The target was the putative pre-16S rRNA nuclease from Rhodobiaceae bacterium.

Target sequence: MYTDDPQEFYNNLNKELPLLGIDPGTKNIGLAISDINKTIATPLDVLKNKKYKDLVNFINETQNNHGLSGIVIGYPINMDGTIGPKAQSSNSLADNLDKDTDLPILLWDERLSTTVVEKMLISADISRNKRKKNIDKLAASYILQGFLDLASKLKES

Starting binder: MTRLERVFREAARRERRPAGPGSPAYQHALAMAGTILELIADPLTDDEMLDKLRRIIRVYAEAQ

Modelled complex:
């Protein structure tokens, strides 16, 4: 199943296994992973040229090697809350992955995620070359961390 | 304890500033900032690392 409701997604997480974060991007797919306690996201990898089959293979390998409890996909809705082409692309990806995996999937609101990550890097005087090299992985980590921050609050209630 | 956590705690102790280490929101911002600096892997002194951590944390916190 896939959903844009974080509470519904959280209620379907039944395992002490990591979450996979996906930034579908426009050219490359950024990937991040959580710890088993779902508190900290870390950058994992980048899949070049946005190939769906490479993503499915990566998910299957990660599930075989470490296990996964769910997937968080960036959901870049417009700033006014409406669904634009980038968000529609994320919906299509979630629908395809739902057919090819048994994992719960969350579409996570990540408006401005790449912009915020770029600001963080610039504020720390990170060189343009290193920003370009790392932006896709860091954006994926930021997206996943956003859900983990909410999940820590849901855990407390 | 990571080097990042140790550097930040030591600087806060010296400056007598309550960095807010007890709040979950601050811990998540610190974790994000630390992840960025470890991935970038620039060689930094402790003072440089602390300065960059504070800058990243501020941007992260403002975006929440």
């Amino acid at each position: 199943m896939y959903t844009d409701d974080p509470q519904e997604f959280y209620n379907n997480l039944n395992k002490e296994l990591p979450l996979l974060g996906i930034d579908p991007g426009t050219k490359n797919i950024g990937l991040a992973i959580s710890d088993i306690n779902k508190t900290i996201a870390t950058p994992l990898d980048v899949l070049k040229n946005k190939k769906y089959k490479d993503l499915v293979n990566f998910i299957n390998e990660t599930q075989n090697n470490h296990g996964l409890s769910g997937i968080v996909i960036g959901y870049p809705i417009n700033m006014d809350g409406t669904i634009g082409p980038k968000a529609q692309s994320s919906n299509s990806l979630a629908d395809n992955l739902d057919k090819d995996t048994d994992l719960p999937i969350l579409l996570w609101d990540e408006r401005l995620s790449t912009t915020v990550v770029e600001k963080m890097l610039i504020s720390a005087d990170i060189s343009r070359n290193k920003r370009k090299k790392n932006i896709d992985k860091l954006a994926a980590s930021y997206i996943l961390q956003g859900f983990l921050d909410l999940a820590s609050k849901l855990k407390e209630s | 304890m990571t080097r990042l956590e140790r550097v930040f705690r030591e600087a806060a102790r010296r400056e007598r500033r309550p960095a807010g280490p007890g709040s979950p929101a601050y811990q998540h911002a610190l974790a994000m900032a630390g992840t960025i600096l470890e991935l970038i892997a620039d060689p930094l002194t402790d003072d440089e690392m602390l300065d960059k951590l504070r800058r990243i944390i501020r941007v992260y916190a403002e975006a929440q």

All structures and outcomes below were predicted by a model, and none was measured.

## Variant 1: L39D

Leu39, in a binder loop, rested against target Pro43, Asn134 and Leu138. Should L39D be adopted, the model predicted, the target would be held about equally tightly, so the starting design remained the baseline.

Asp39 traded those contacts for a salt bridge to target Lys133, which may have offset the lost packing. Elsewhere, binder His28 left target Asp149 for Ala41.

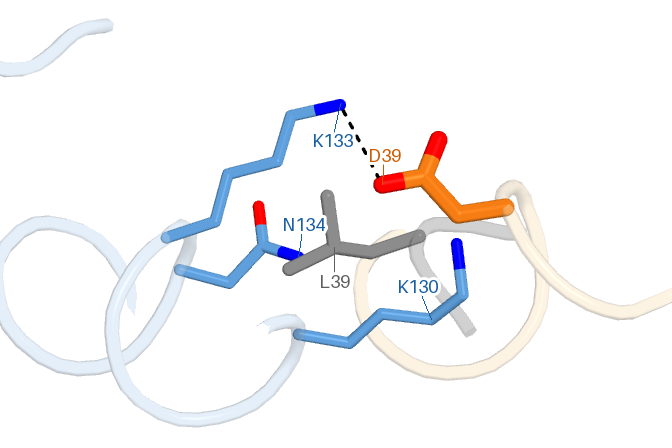
L39D with the old binder laid onto the new pose, showing the old side chain in gray, the new one in orange, and target Lys130, Lys133 and Asn134 in blue. In every panel, a dashed line is a polar contact in that particular model; the discussion ignores those that don't recur across predictions.

## Variant 2: L39D and Y60F

The same Leu39 edit was paired with one at Tyr60, which sat in binder helix 3, touched target Met120 and Tyr142, and hydrogen-bonded to Asp149. With L39D and Y60F, the binder's predicted hold tightened, and both edits entered the baseline.

The pose shifted. Asp39 formed salt bridges to target Lys130 and Lys133, Phe60 kept the ring's packing, and binder His28 hydrogen-bonded to target Ser141. Since L39D alone had been neutral, Y60F made the difference in this setting, perhaps because releasing Asp149 let the binder settle against the lysines.

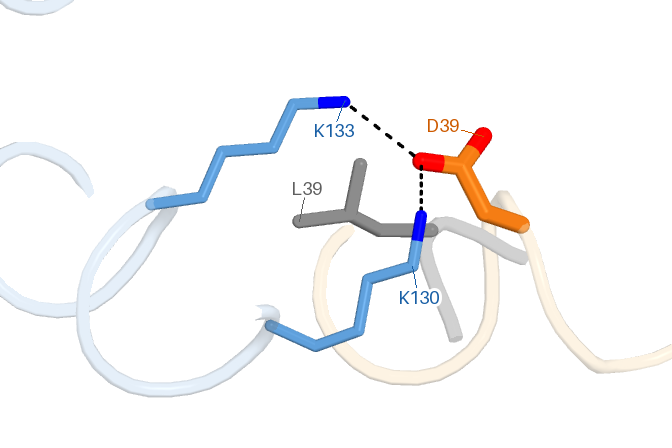
L39D beside target Lys130 and Lys133, with the old binder laid onto the new pose.

## Variant 3: R14E and F60A

Arg14, in binder helix 1, had no stable target contact, while Phe60 lay against target Met120 and Tyr142. Engineered into the baseline, R14E and F60A roughly preserved predicted binding, and neither was kept.

Glu14 found no partner, and Ala60 only grazed Met120. Unless R14E masked a loss, the aromatic ring apparently contributed little.

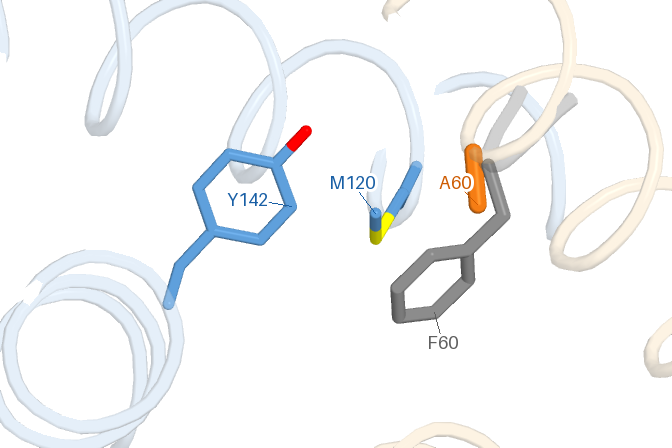
F60A with target Met120 and Tyr142.

## Variant 4: R17W

Arg17 sat in a binder loop and made no lasting contact with the target. Per the model, binding after R17W moved upward, and the edit was carried forward.

Trp17 did not engage the target either. In binder helix 3, Lys52 gained a hydrogen bond to the backbone of target Asp125, Arg55 reached target Ala124, and Ala63 left target Val116. The effect may have been indirect, but the contacts did not explain how it arose.

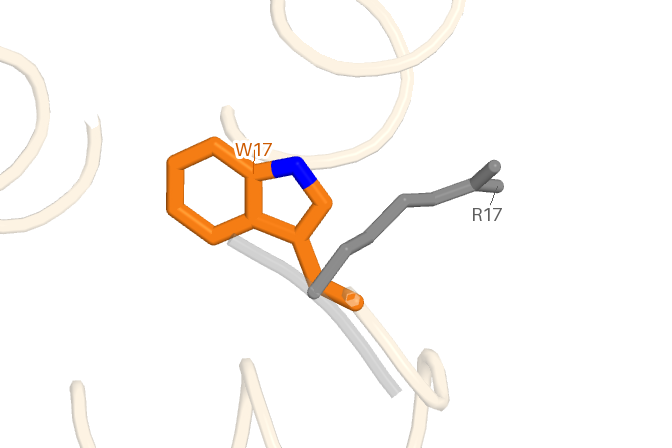
R17W, with no target residue near enough to be drawn.

## Variant 5: P24F and T35M

In binder helix 2, Pro24 touched target Thr39, and Thr35 nestled among target Pro43, Asn134, Lys137 and Leu138. Were P24F and T35M adopted, the target was expected to be held far more weakly, so the baseline stood.

Phe24 added target Ser152. Met35 gained target Thr42 but lost Asn134 and Lys137, and binder Asp39 lost its bridge to target Lys133. Methionine may have been too long for the space threonine filled, although P24F could have shared the blame.

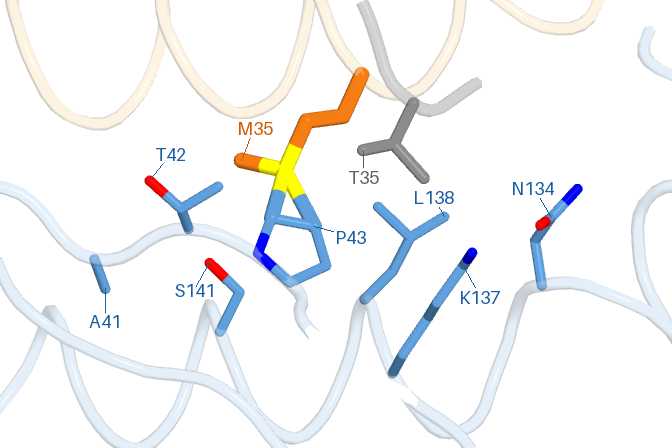
T35M among target Thr42, Pro43, Asn134, Lys137 and Leu138.

## Variant 6: I36L

Ile36, in binder helix 2, fitted against a hydrophobic patch of target Leu121, Ile126 and Leu138. With I36L, the modelled hold loosened sharply, and the edit was dropped.

Leu36 touched target Met120 in place of Ile126, and binder Phe60 lost target Tyr142. Leucine matches isoleucine in size but branches farther from the backbone, so this patch probably selected for shape as well as hydrophobicity.

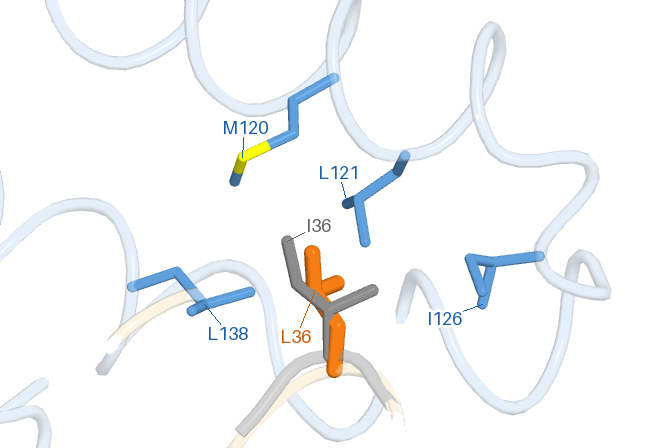
I36L with target Met120, Leu121, Ile126 and Leu138.

## Variant 7: H28Y and R55G

His28, in binder helix 2, touched target Ala41, Tyr142 and Gln145 and hydrogen-bonded to Ser141. Binder Arg55 lay along target Ser123 and Ala124. Built into the baseline, H28Y and R55G greatly weakened computed binding and were not kept.

Tyr28 hydrogen-bonded to the backbone of Tyr142 instead of to Ser141, and Gly55 scarcely reached Ser123. The larger ring may have fitted poorly, or glycine may have cost packing and helix stability. The pairing left both possibilities open.

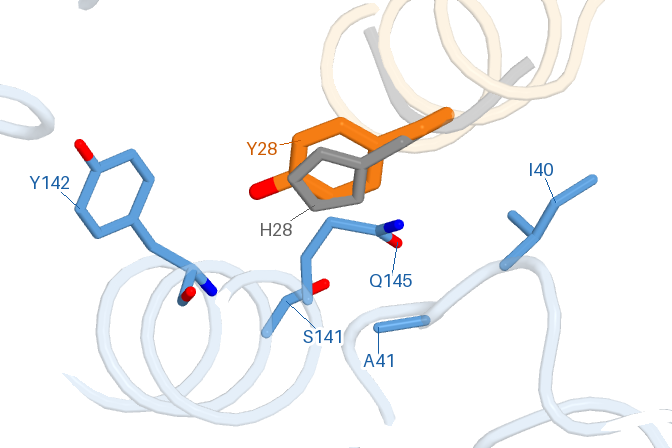
H28Y with target Ile40, Ala41, Ser141, Tyr142 and Gln145.

## Variant 8: T35K and R55H

Binder Thr35 contacted target Pro43, Asn134, Lys137 and Leu138, and binder Arg55 contacted target Ser123 and Ala124. Per the model, binding after T35K and R55H fell far below the baseline, which stayed in place.

Lys35 retained only Pro43, and His55 only Ser123. A long, positive side chain near target Lys137 was plausibly unfavorable, though its effect was not isolated.

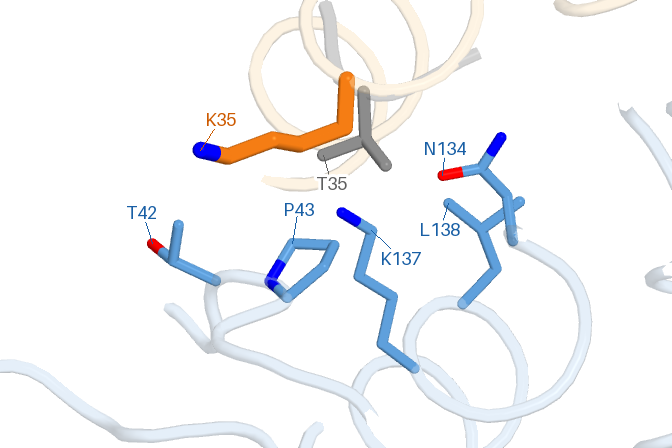
T35K with target Thr42, Pro43, Asn134, Lys137 and Leu138.

## Variant 9: V59M

Val59, in binder helix 3, leaned on target Lys119 and Met120. Should V59M be adopted, the prediction ran, the target would be held more weakly, so valine stayed.

Met59 kept the same partners, and binder Ile36 and Ile56 also reached Met120, but binder Glu62 lost its salt bridge to Lys119. The longer side chain may have disturbed that charge pair.

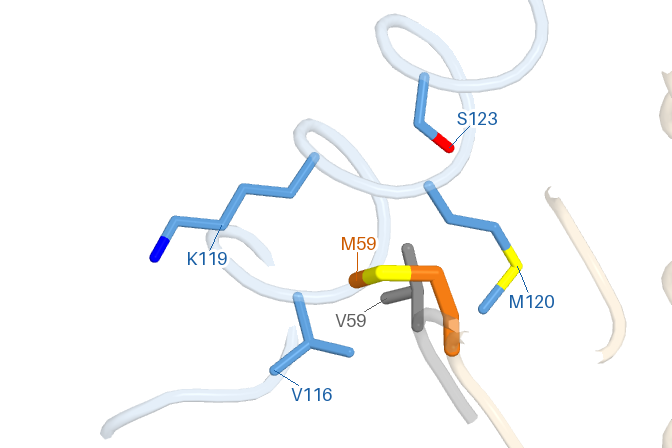
V59M with target Val116, Lys119, Met120 and Ser123.

## Variant 10: I36W

This edit put tryptophan where binder Ile36 met target Leu121, Ile126 and Leu138. With I36W, the predicted hold became much looser, and the baseline was retained.

Trp36 touched target Ala124 and Ile126 but lost Leu121 and Leu138, while binder Lys52 and Arg55 lost contacts with target Asp125 and Ala124, respectively. The indole was probably too bulky to sit where isoleucine had.

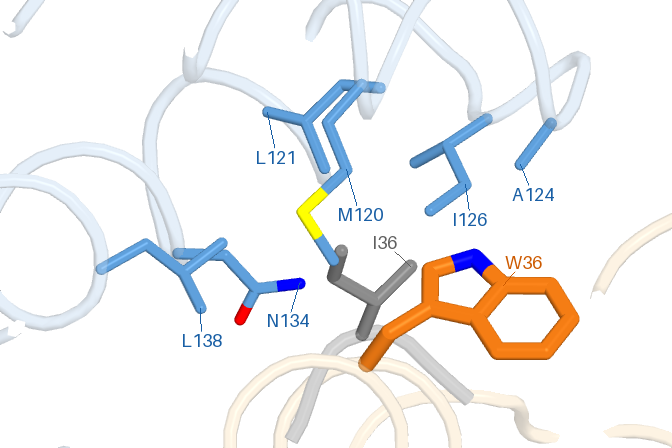
I36W with target Leu121, Ala124, Ile126 and Leu138.

## Variant 11: Q27Y and T35Q

Gln27, in binder helix 2, touched target Ile40, and binder Thr35 sat against target Pro43, Asn134, Lys137 and Leu138. Introduced into the baseline, Q27Y and T35Q loosened predicted binding and were set aside.

Tyr27 kept the same partner, whereas Gln35 held only Pro43. Binder Lys52 and Arg55 gained salt bridges to target Asp125, but binder Asp39 lost its bridge to target Lys133. A longer residue at position 35 had again shed contacts, which suggested limited room, though a second edit was again present.

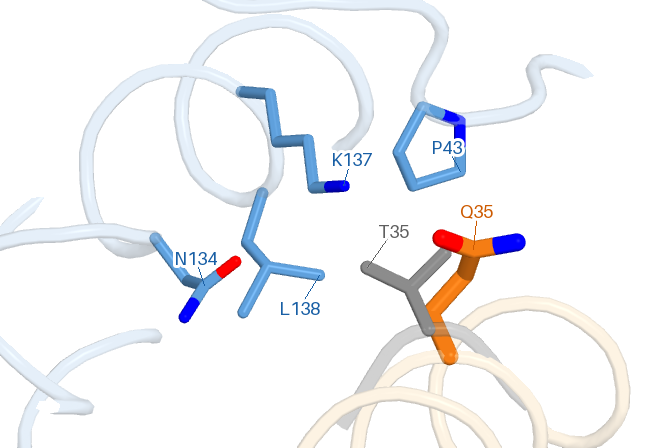
T35Q with target Pro43, Asn134, Lys137 and Leu138.

## Variant 12: A29L and P43D

Neither Ala29 in binder helix 2 nor the binder's own Pro43, in a loop, touched the target consistently. Per the model, binding after A29L and P43D rose, and this variant became the baseline.

Leu29 brushed target Met120, and Asp43 had no stable partner. Binder His28 moved its hydrogen bonding from target Ser141 to the backbone of Ala41, and binder Ala63 regained target Val116. A subtle reseating of the helices may have helped, but neither edit could be credited alone.

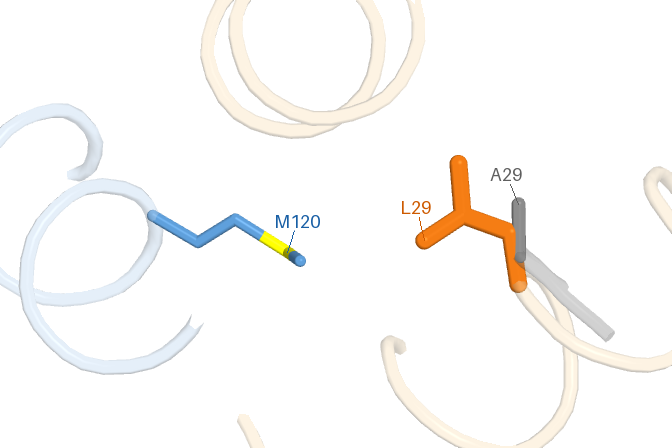
A29L with target Met120.

## Variant 13: L29F

Binder Leu29 only just reached target Met120. Were L29F adopted, the target was predicted to be held less tightly, so leucine remained.

Phe29 made fuller contact with Met120, and binder His28 gained a hydrogen bond to target Gln145. These gains did not explain the decline, though the rigid ring may have crowded its neighbors.

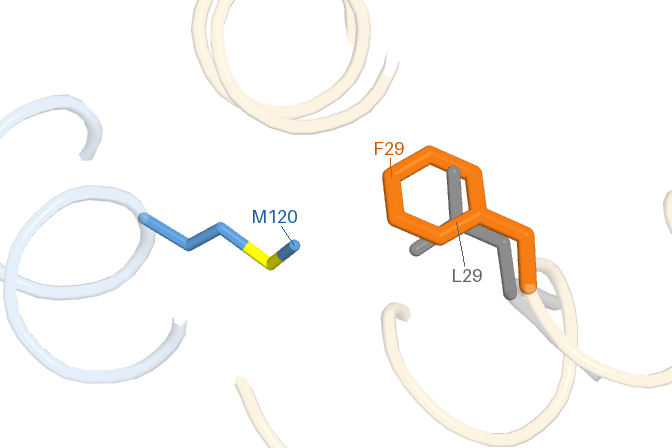
L29F with target Met120.

## Variant 14: I36L and E38Y

Binder Ile36 still met target Leu121, Ile126 and Leu138, while Glu38, on the same binder helix, had no regular target contact. With I36L and E38Y, the computed hold loosened, and neither edit was kept.

Leu36 lost Leu138 and instead touched target Lys130, with a backbone hydrogen bond to it. Tyr38 found no partner. Given variant 6, leucine was the likelier cause.

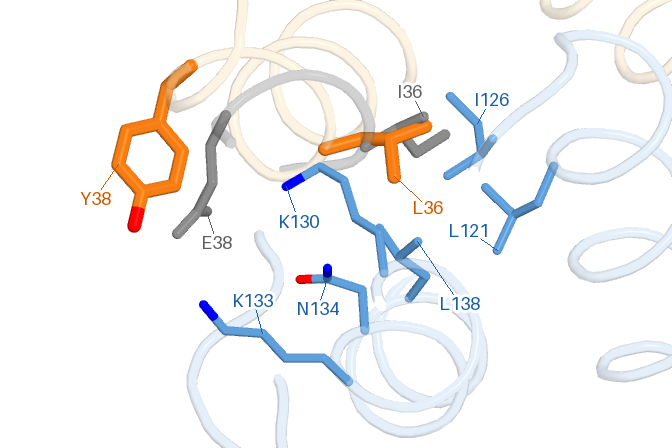
I36L and E38Y with target Leu121, Ile126, Lys130 and Leu138.

## Variant 15: F60Y and E62D

In binder helix 3, Phe60 touched target Met120 and Tyr142, and Glu62 formed a salt bridge with target Lys119. Engineered into the baseline, F60Y and E62D left predicted binding about the same and were not carried forward.

Tyr60 kept the ring's partners, while the shorter Asp62 lost the bridge, and binder His28 again hydrogen-bonded to target Ser141. Barring compensation, neither the hydroxyl nor the bridge mattered much here, so loss of that bridge may not have fully explained V59M.

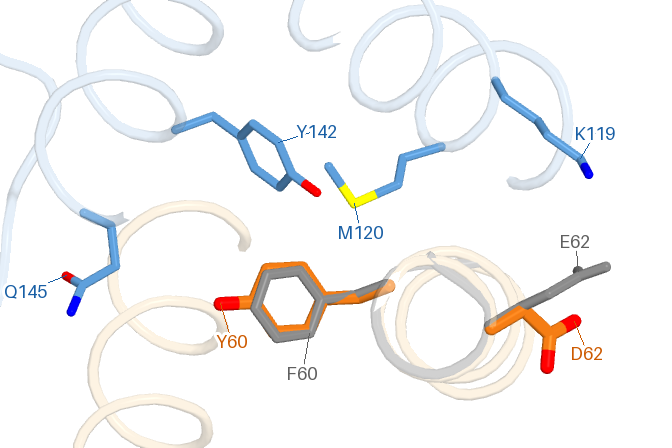
F60Y and E62D with target Lys119, Met120, Tyr142 and Gln145.

## Variant 16: K52E and E62L

Binder Lys52 lay against target Ala124 and hydrogen-bonded to its backbone, and binder Glu62 paired with target Lys119. Per the model, binding after K52E and E62L dropped steeply, and both edits were discarded.

The binder could not be placed reliably, so no new contacts could be read. Glutamate cannot donate lysine's hydrogen bond and might repel target Asp125, which made K52E a plausible but unconfirmed cause.

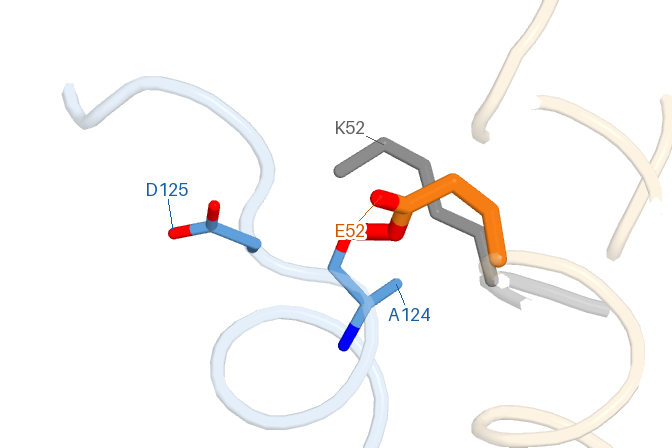
K52E with target Ala124 and Asp125.

## What the predictions favored

Variant 12 was the best design overall, carrying R17W, A29L, L39D, P43D and Y60F. Its predicted binding was far better than that of the starting design, and its interface was modelled with confidence.

Final binder: MTRLERVFREAARRERWPAGPGSPAYQHLLAMAGTILEDIADDLTDDEMLDKLRRIIRVFAEAQ

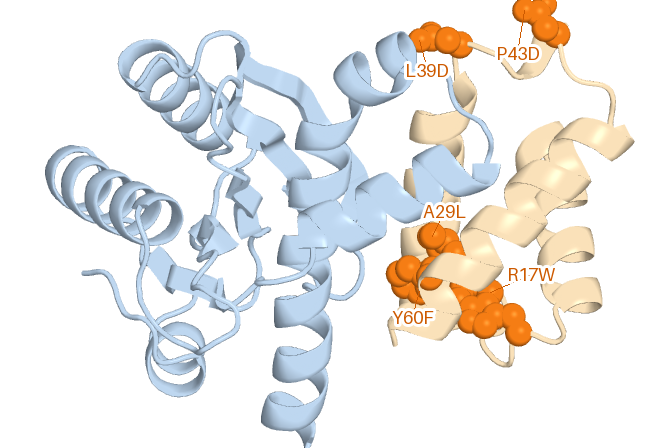
The final complex, with the target pale blue, the binder pale orange and the side chains that differ from the start as orange spheres.

The predictions favored closely fitted side chains on binder helices 2 and 3. The clearest preference was for isoleucine at 36, against target Leu121, Ile126 and Leu138. Binder Met32, Ile56, Val59 and Phe60 gathered around target Met120, with valine preferred to methionine at 59 and position 60 appearing tolerant. Compact Thr35 and hydrogen-bonding His28 also seemed worth keeping in the binder, although each was replaced only in paired edits.

Around that core, the model favored an acidic residue at binder position 39, facing target Lys130 and Lys133, though it paid off only alongside Y60F. It also appeared to favor a positive hydrogen-bond donor at 52, near target Ala124 and Asp125. Binder Trp17 helped without a direct contact. The binder changes to avoid were leucine or tryptophan at 36, extra bulk beyond Leu29 or Val59, and probably long side chains at 35 or a negative charge at 52.